Designing an antibody Fv against a LuxR-type helix-turn-helix protein

A surface that mixes oily side chains with polar groups and exposed backbone poses a double problem: a binder must cover the former without leaving the latter short of hydrogen-bond partners. The helices and loops of this target, an HTH luxR-type domain-containing protein from Legionellales, presented such a surface. Every structure here was modelled, and every verdict on binding is a prediction drawn from the modelled interface, not a measurement.

Target sequence: MTIDHVDNQIIKMIVNGCHVNDIAEDTNKSKRYILYRLSDLKTSFNCKTTPQLIYMLATSGLIK

Starting Fv: VH: EVQLVQSGAEVKKPGASVKVSCKASGYTSPSDTGHWVRQAPGQGLEWIGGILPKLDIIKYRQKFQGRVTMTADTSTSTVYMELSSLRSEDTAVYYCARLQYIYIGDQLKMLMAVWGQGTLVTVSS VL: DVQVTQSPSSLSASVGDRVTITCRSSQSVLDSNGINLLSWYLHKPGKAPQLLIYEASNLASGVPDRFSGSGSGTDFTLTISSLQPEDFATYYCMQLLGSPFTFGQGTKVEIK

Numbering runs sequentially along each chain, not by an antibody scheme. Binder residues are marked VH or VL, and all others belong to the target. Each substitution was made on the incumbent, the best design so far, and was carried forward only if it ranked better.

Trial 1 made VL L37F in CDR-L1, where leucine grazed target Tyr55 and Thr59. The ranking was essentially unchanged. Phenylalanine rested against both, and VH Tyr101 also reached Tyr55, so extra coverage here apparently counted for little.

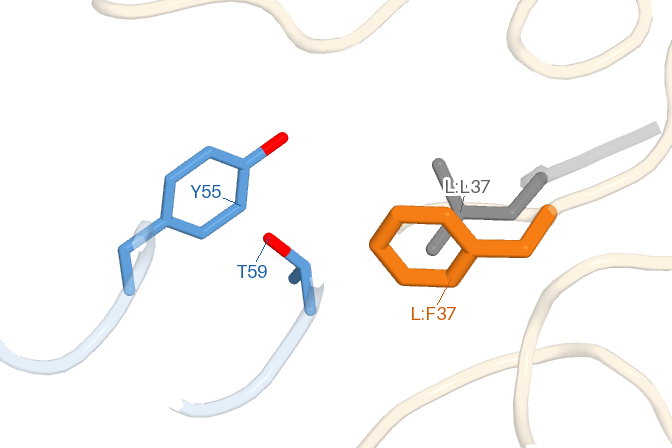
VL L37F beside target Tyr55 and Thr59, with the old side chain gray, the new one orange and target residues blue. Only one of the repeated predictions is pictured each time, with dashes for its possible hydrogen bonds; the description keeps to bonds found in a majority of the models.

Trial 2, VH I51L, changed a CDR-H2 isoleucine that only brushed Leu62. The variant ranked level with the incumbent. Its isomer leucine stayed just as peripheral, although the VH Gly105 backbone gained a hydrogen bond to Lys48.

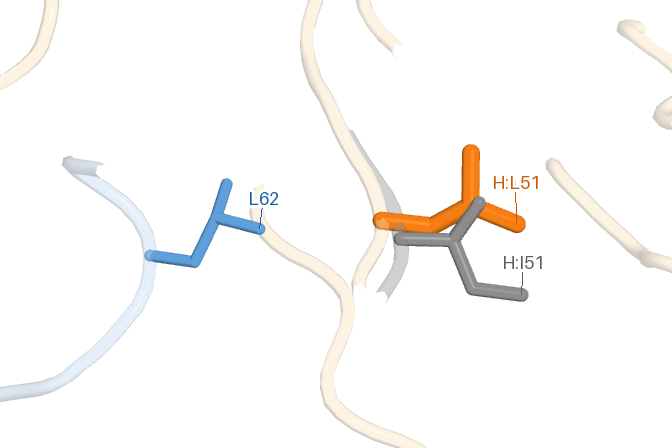
VH I51L with target Leu62.

In trial 3, VH S31N replaced a CDR-H1 serine lying against Met56. Predicted binding hardly moved. Asparagine kept that contact, met Phe45 and hydrogen-bonded to its backbone, while VH Lys54 bonded to Ser44. Lost contacts between VH Leu52 and Phe45 and between VH Tyr103 and Gln52 may have offset these gains.

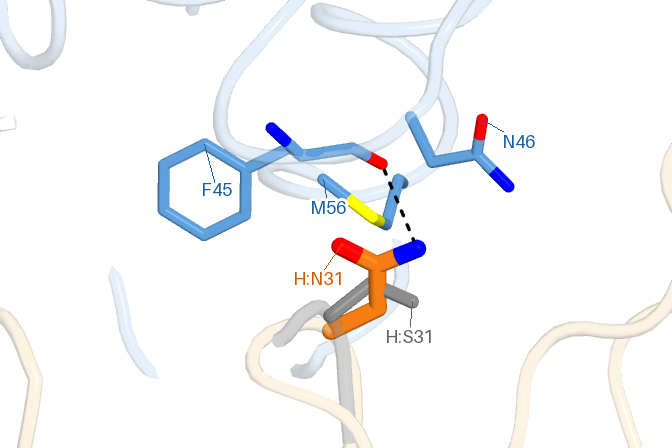
VH S31N with target Phe45, Asn46 and Met56.

Trial 4 made VH P30Q at the neighbouring proline, which skimmed Ser44 and Phe45. It ranked about the same. Glutamine hydrogen-bonded to Ser44, perhaps merely replacing bonds that both groups could make with water.

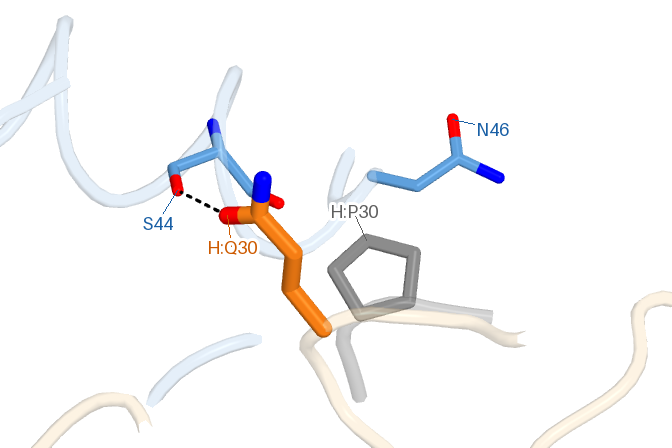
VH P30Q with target Ser44 and Asn46.

Trial 5, VH K54S, shortened a CDR-H2 lysine that lay along Ser44 and Phe45. The ranking held steady. Serine made only slight contact with Ile3 and Phe45, and VH Leu52 came away from Phe45, suggesting that the lost contacts were dispensable.

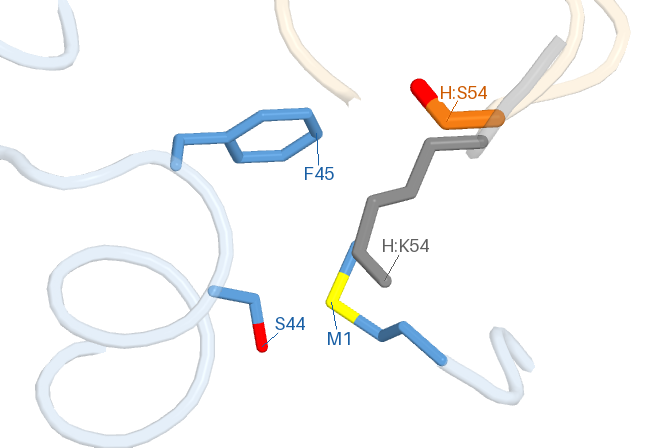
VH K54S with target Met1, Ser44 and Phe45.

Trial 6 introduced VH G50I at a CDR-H2 glycine in light contact with Leu62. The variant ranked far worse. It could not be placed reliably on the target, so its contacts were unknown. Glycine has no side chain, and there was probably no room for a branched one.

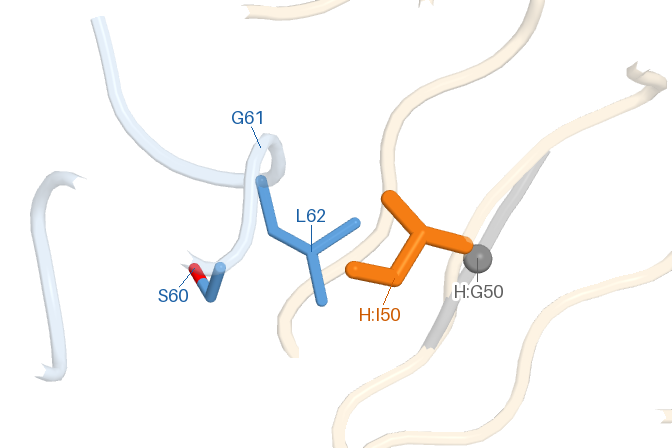
VH G50I laid onto the earlier design's pose, with target Ser60, Gly61 and Leu62.

In trial 7, VL D31P replaced a CDR-L1 aspartate that just reached Tyr55. There was no clear change in rank. Proline made no lasting target contact. VL Asn33 and VL Ile35 settled against Tyr55, possibly compensating for contacts lost at Asn46, Gly61 and Leu62.

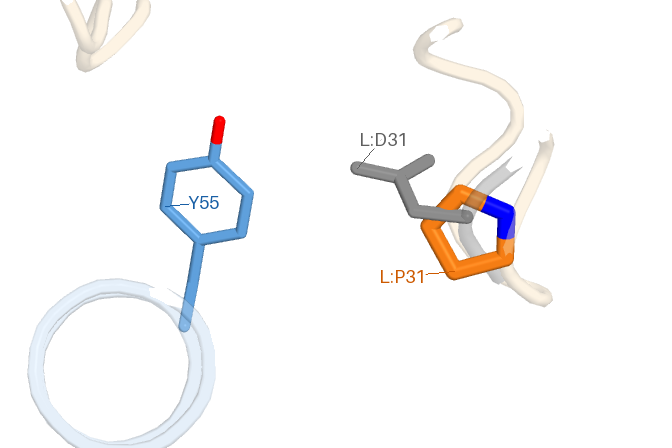
VL D31P with target Tyr55.

Trial 8, VH Y27W, enlarged a CDR-H1 tyrosine that had no consistent contact with the target. Predicted binding stayed much the same. Tryptophan found no partner either, which likely explained the indifference.

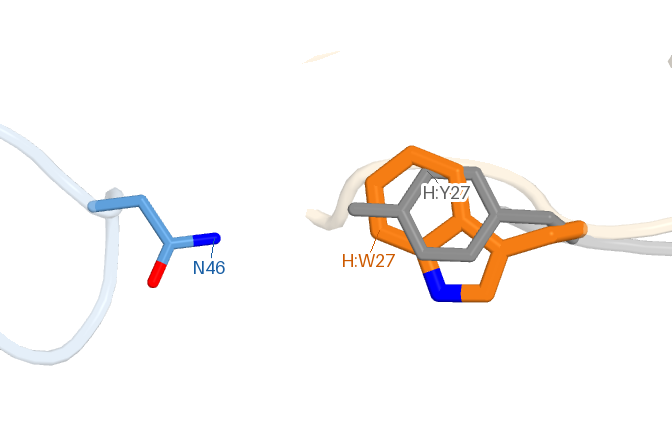
VH Y27W with target Asn46.

Trial 9, VH S31A, removed the hydroxyl from the serine beside Met56. The design ranked alongside the incumbent. Alanine touched Phe45 and Met56, VH Leu108 reached Met56, and VH Leu52 left Phe45. The hydroxyl seemed unnecessary in this design.

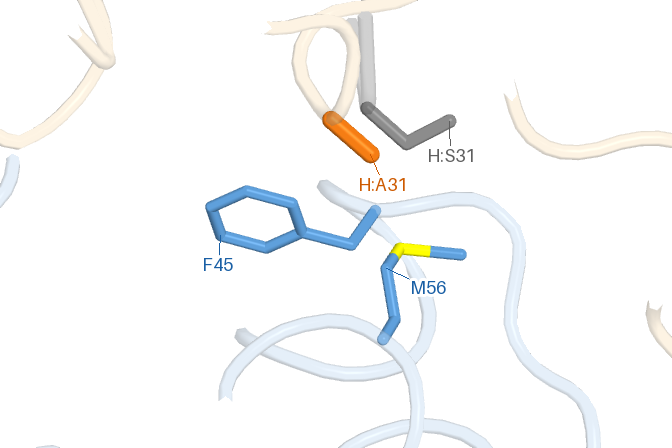
VH S31A with target Phe45 and Met56.

Trial 10 made VL L37Y at the leucine bordering Tyr55 and Thr59. The result was again neutral. The new ring and VH Tyr101 both met Tyr55, while contacts with Phe45, Asn46 and Leu62 were lost elsewhere. Neither aromatic residue tried here offered a net advantage.

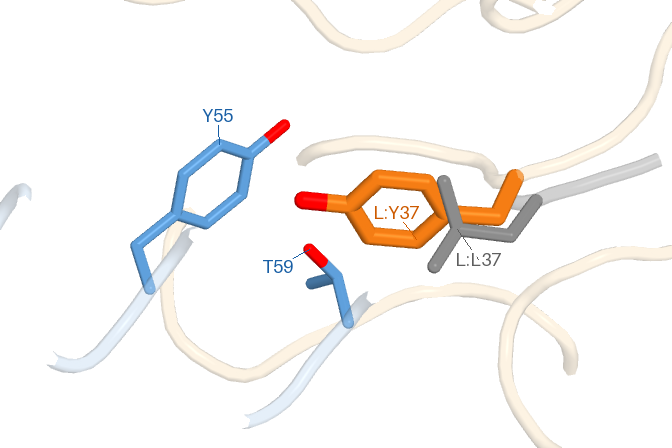
VL L37Y with target Tyr55 and Thr59.

In trial 11, VH P30V replaced the proline at the edge of Ser44 and Phe45. The ranking scarcely shifted. Valine touched the same pair just as lightly, suggesting that proline's rigid ring was not needed.

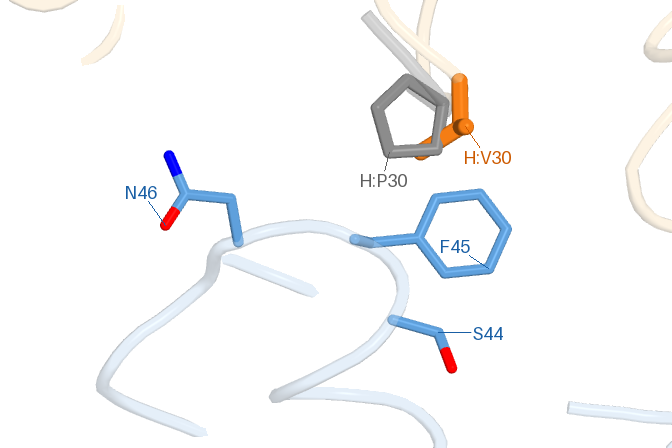
VH P30V with target Ser44, Phe45 and Asn46.

Trial 12, VH I57Y, changed a CDR-H2 isoleucine seated against Leu62 and Ile63. It was predicted to boost binding greatly, and the variant became the incumbent. Tyrosine gave up Leu62, kept Ile63 and extended to Ile11 and Asn8, hydrogen-bonding to the latter. Its length and dual character probably suited this patch, offering a ring to the isoleucines and a hydroxyl to the amide. Elsewhere, the bond from VH Gly105 to Lys48 appeared and contacts with Phe45, Asn46 and Leu62 lapsed, but the same shifts had accompanied neutral trials.

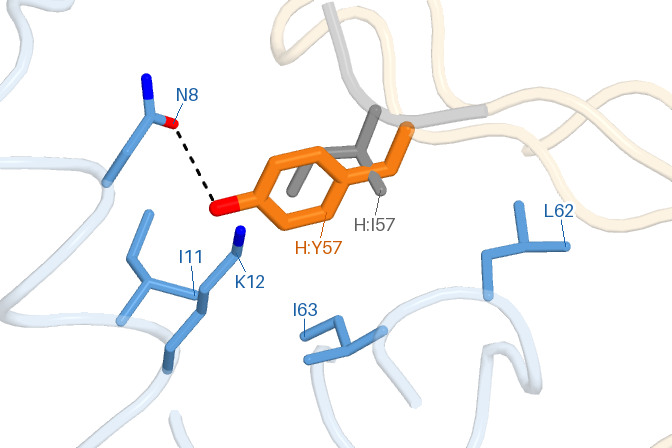
VH I57Y with target Asn8, Ile11, Lys12, Leu62 and Ile63.

Trial 13 made VH S31T in the new incumbent, where the serine touched Met56 and hydrogen-bonded to the Phe45 backbone. It ranked far worse. Threonine contacted both residues but lacked the bond. VH Gly105 lost its bond to Lys48, while VH Tyr103 regained one to Asn46. Since alanine and asparagine had been tolerated, albeit before VH I57Y, crowding by threonine's branch next to the backbone seemed a likelier cause than the missing bond alone.

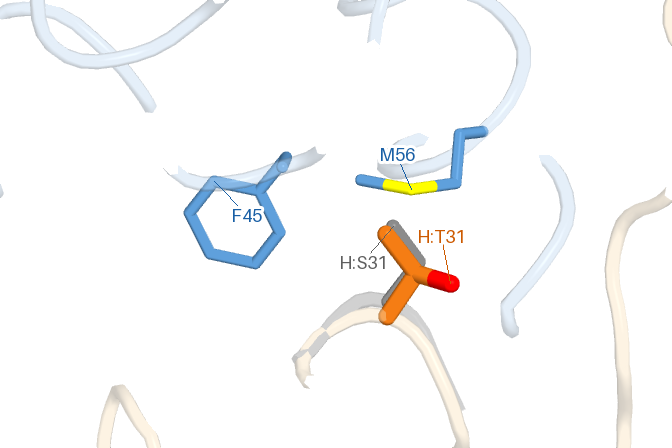
VH S31T with target Phe45 and Met56.

In trial 14, VH L99F enlarged a CDR-H3 leucine resting on Ser60. This was predicted to diminish binding. Phenylalanine still met only Ser60, and the loop again traded its Lys48 bond for the one to Asn46. The ring may have nudged CDR-H3 without reaching any new partner.

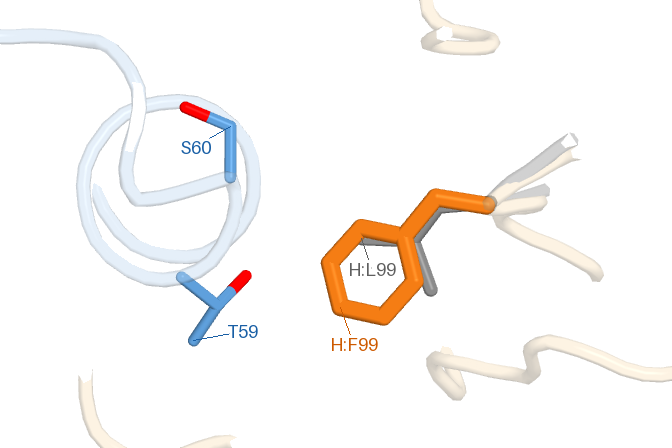
VH L99F with target Thr59 and Ser60.

Trial 15, VH M110Q, replaced a CDR-H3 methionine lying against Thr59. The variant ranked better and took over as the incumbent. Glutamine hydrogen-bonded to the Thr59 backbone, as VH Tyr101 now did too. VL Leu37 closed on Thr59, and VH Leu52 returned to Phe45. An amide with roughly methionine's reach probably helped by satisfying backbone polarity that methionine could only cover.

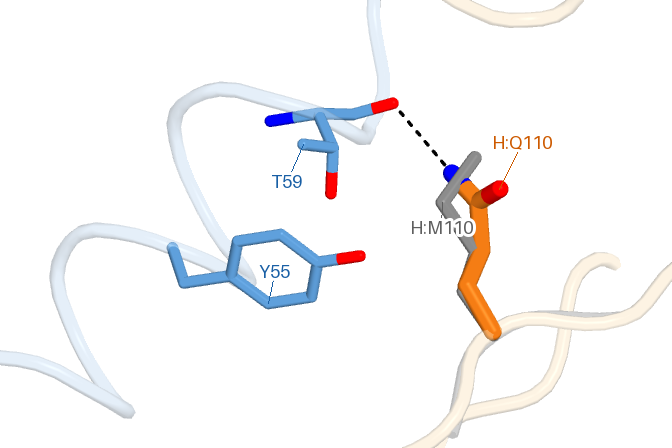
VH M110Q with target Tyr55 and Thr59.

Trial 16 made VH G50V at the glycine that brushed Leu62. The design ranked far below the incumbent, and no dependable bound arrangement emerged. Valine is smaller than isoleucine, so its similar fate strengthened the inference that space here was very tight.

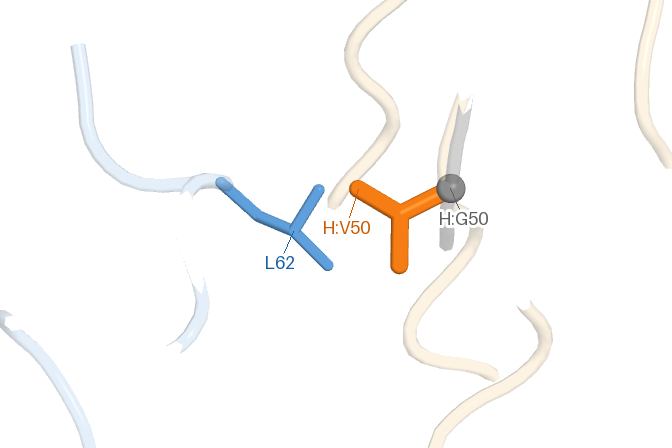
VH G50V laid onto the earlier design's pose, with target Leu62.

In trial 17, VH A113G trimmed a CDR-H3 alanine with no stable target contact. Predicted binding was about the same. Glycine also stayed clear of the target. VH Tyr27 and VH Pro30 reached Asn46 and VH Tyr101 met Tyr55, but the contacts did not explain why this brought no benefit.

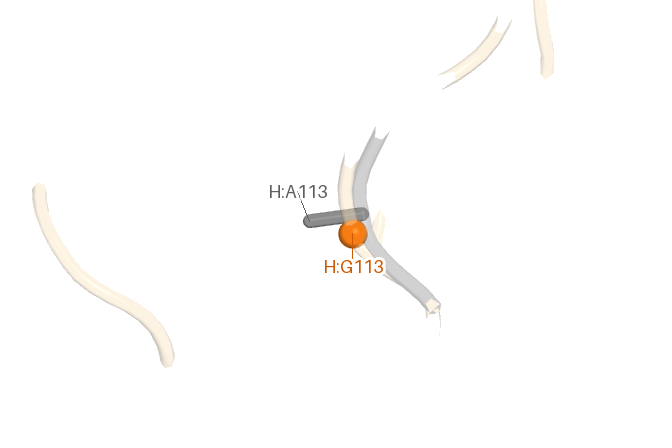
VH A113G, with no target residue close enough to be drawn.

Trial 18, VL F101W, changed a CDR-L3 phenylalanine that covered Gly61. It ranked worse. Tryptophan spanned Ser60 and Gly61, and CDR-H3 gained contacts with Tyr55 and Thr59. However, VL Ser99 lost its contact and hydrogen bond with the Gly61 backbone, and VH Leu52 left Phe45. The larger ring probably disturbed a fit worth more than the added surface.

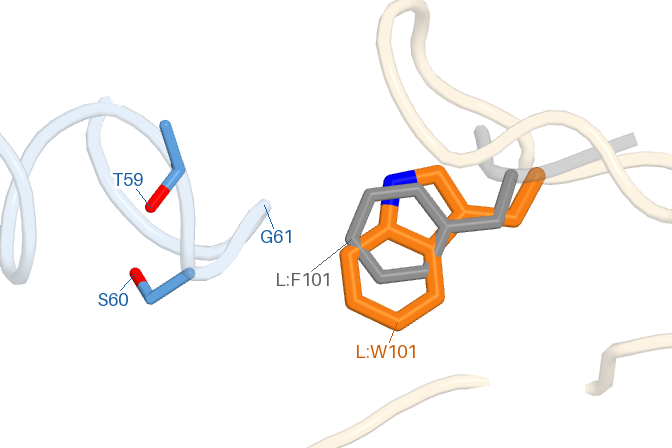
VL F101W with target Thr59, Ser60 and Gly61.

The best design overall carried VH I57Y and VH M110Q. It ranked far better than the start, and its interface was predicted with moderate confidence.

Final Fv: VH: EVQLVQSGAEVKKPGASVKVSCKASGYTSPSDTGHWVRQAPGQGLEWIGGILPKLDYIKYRQKFQGRVTMTADTSTSTVYMELSSLRSEDTAVYYCARLQYIYIGDQLKQLMAVWGQGTLVTVSS VL: DVQVTQSPSSLSASVGDRVTITCRSSQSVLDSNGINLLSWYLHKPGKAPQLLIYEASNLASGVPDRFSGSGSGTDFTLTISSLQPEDFATYYCMQLLGSPFTFGQGTKVEIK

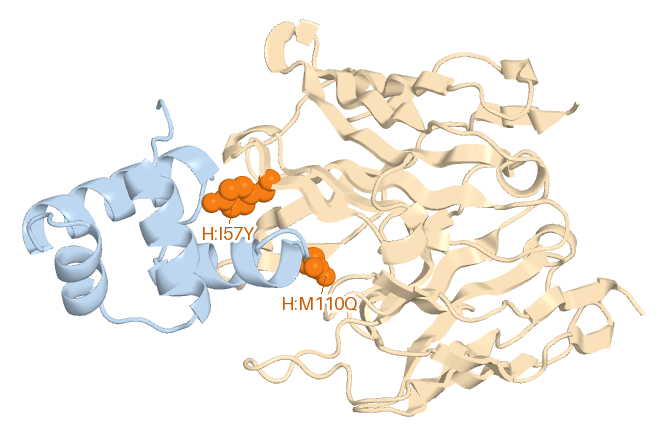
The whole final complex, with the target pale blue, the binder pale orange and side chains that differ from the start as orange spheres.

Against this target, the predictions favored nonpolar coverage joined to well-placed hydrogen bonds. They preferred tyrosine at VH 57, bridging Asn8, Ile11 and Ile63, and glutamine at VH 110, addressing the Thr59 backbone. Among the untested positions, VH Leu52 and VH Leu55 covered the hydrophobic patch around Phe45, VH Tyr101 bonded to the backbone of Met56, Thr59 and Ser60, and VH Tyr103 and VH Asp106 engaged Lys48 and Gln52, with a salt bridge between the aspartate and the lysine.

Along the target stretch from Ser60 to Leu62, the predictions favored keeping VH Gly50, VH Leu99 and VL Phe101 and avoiding added bulk, above all at the glycine. VH 31 was best left small and unbranched next to the backbone. Extra contacts near Tyr55 or Ser44 brought no predicted gain in binding.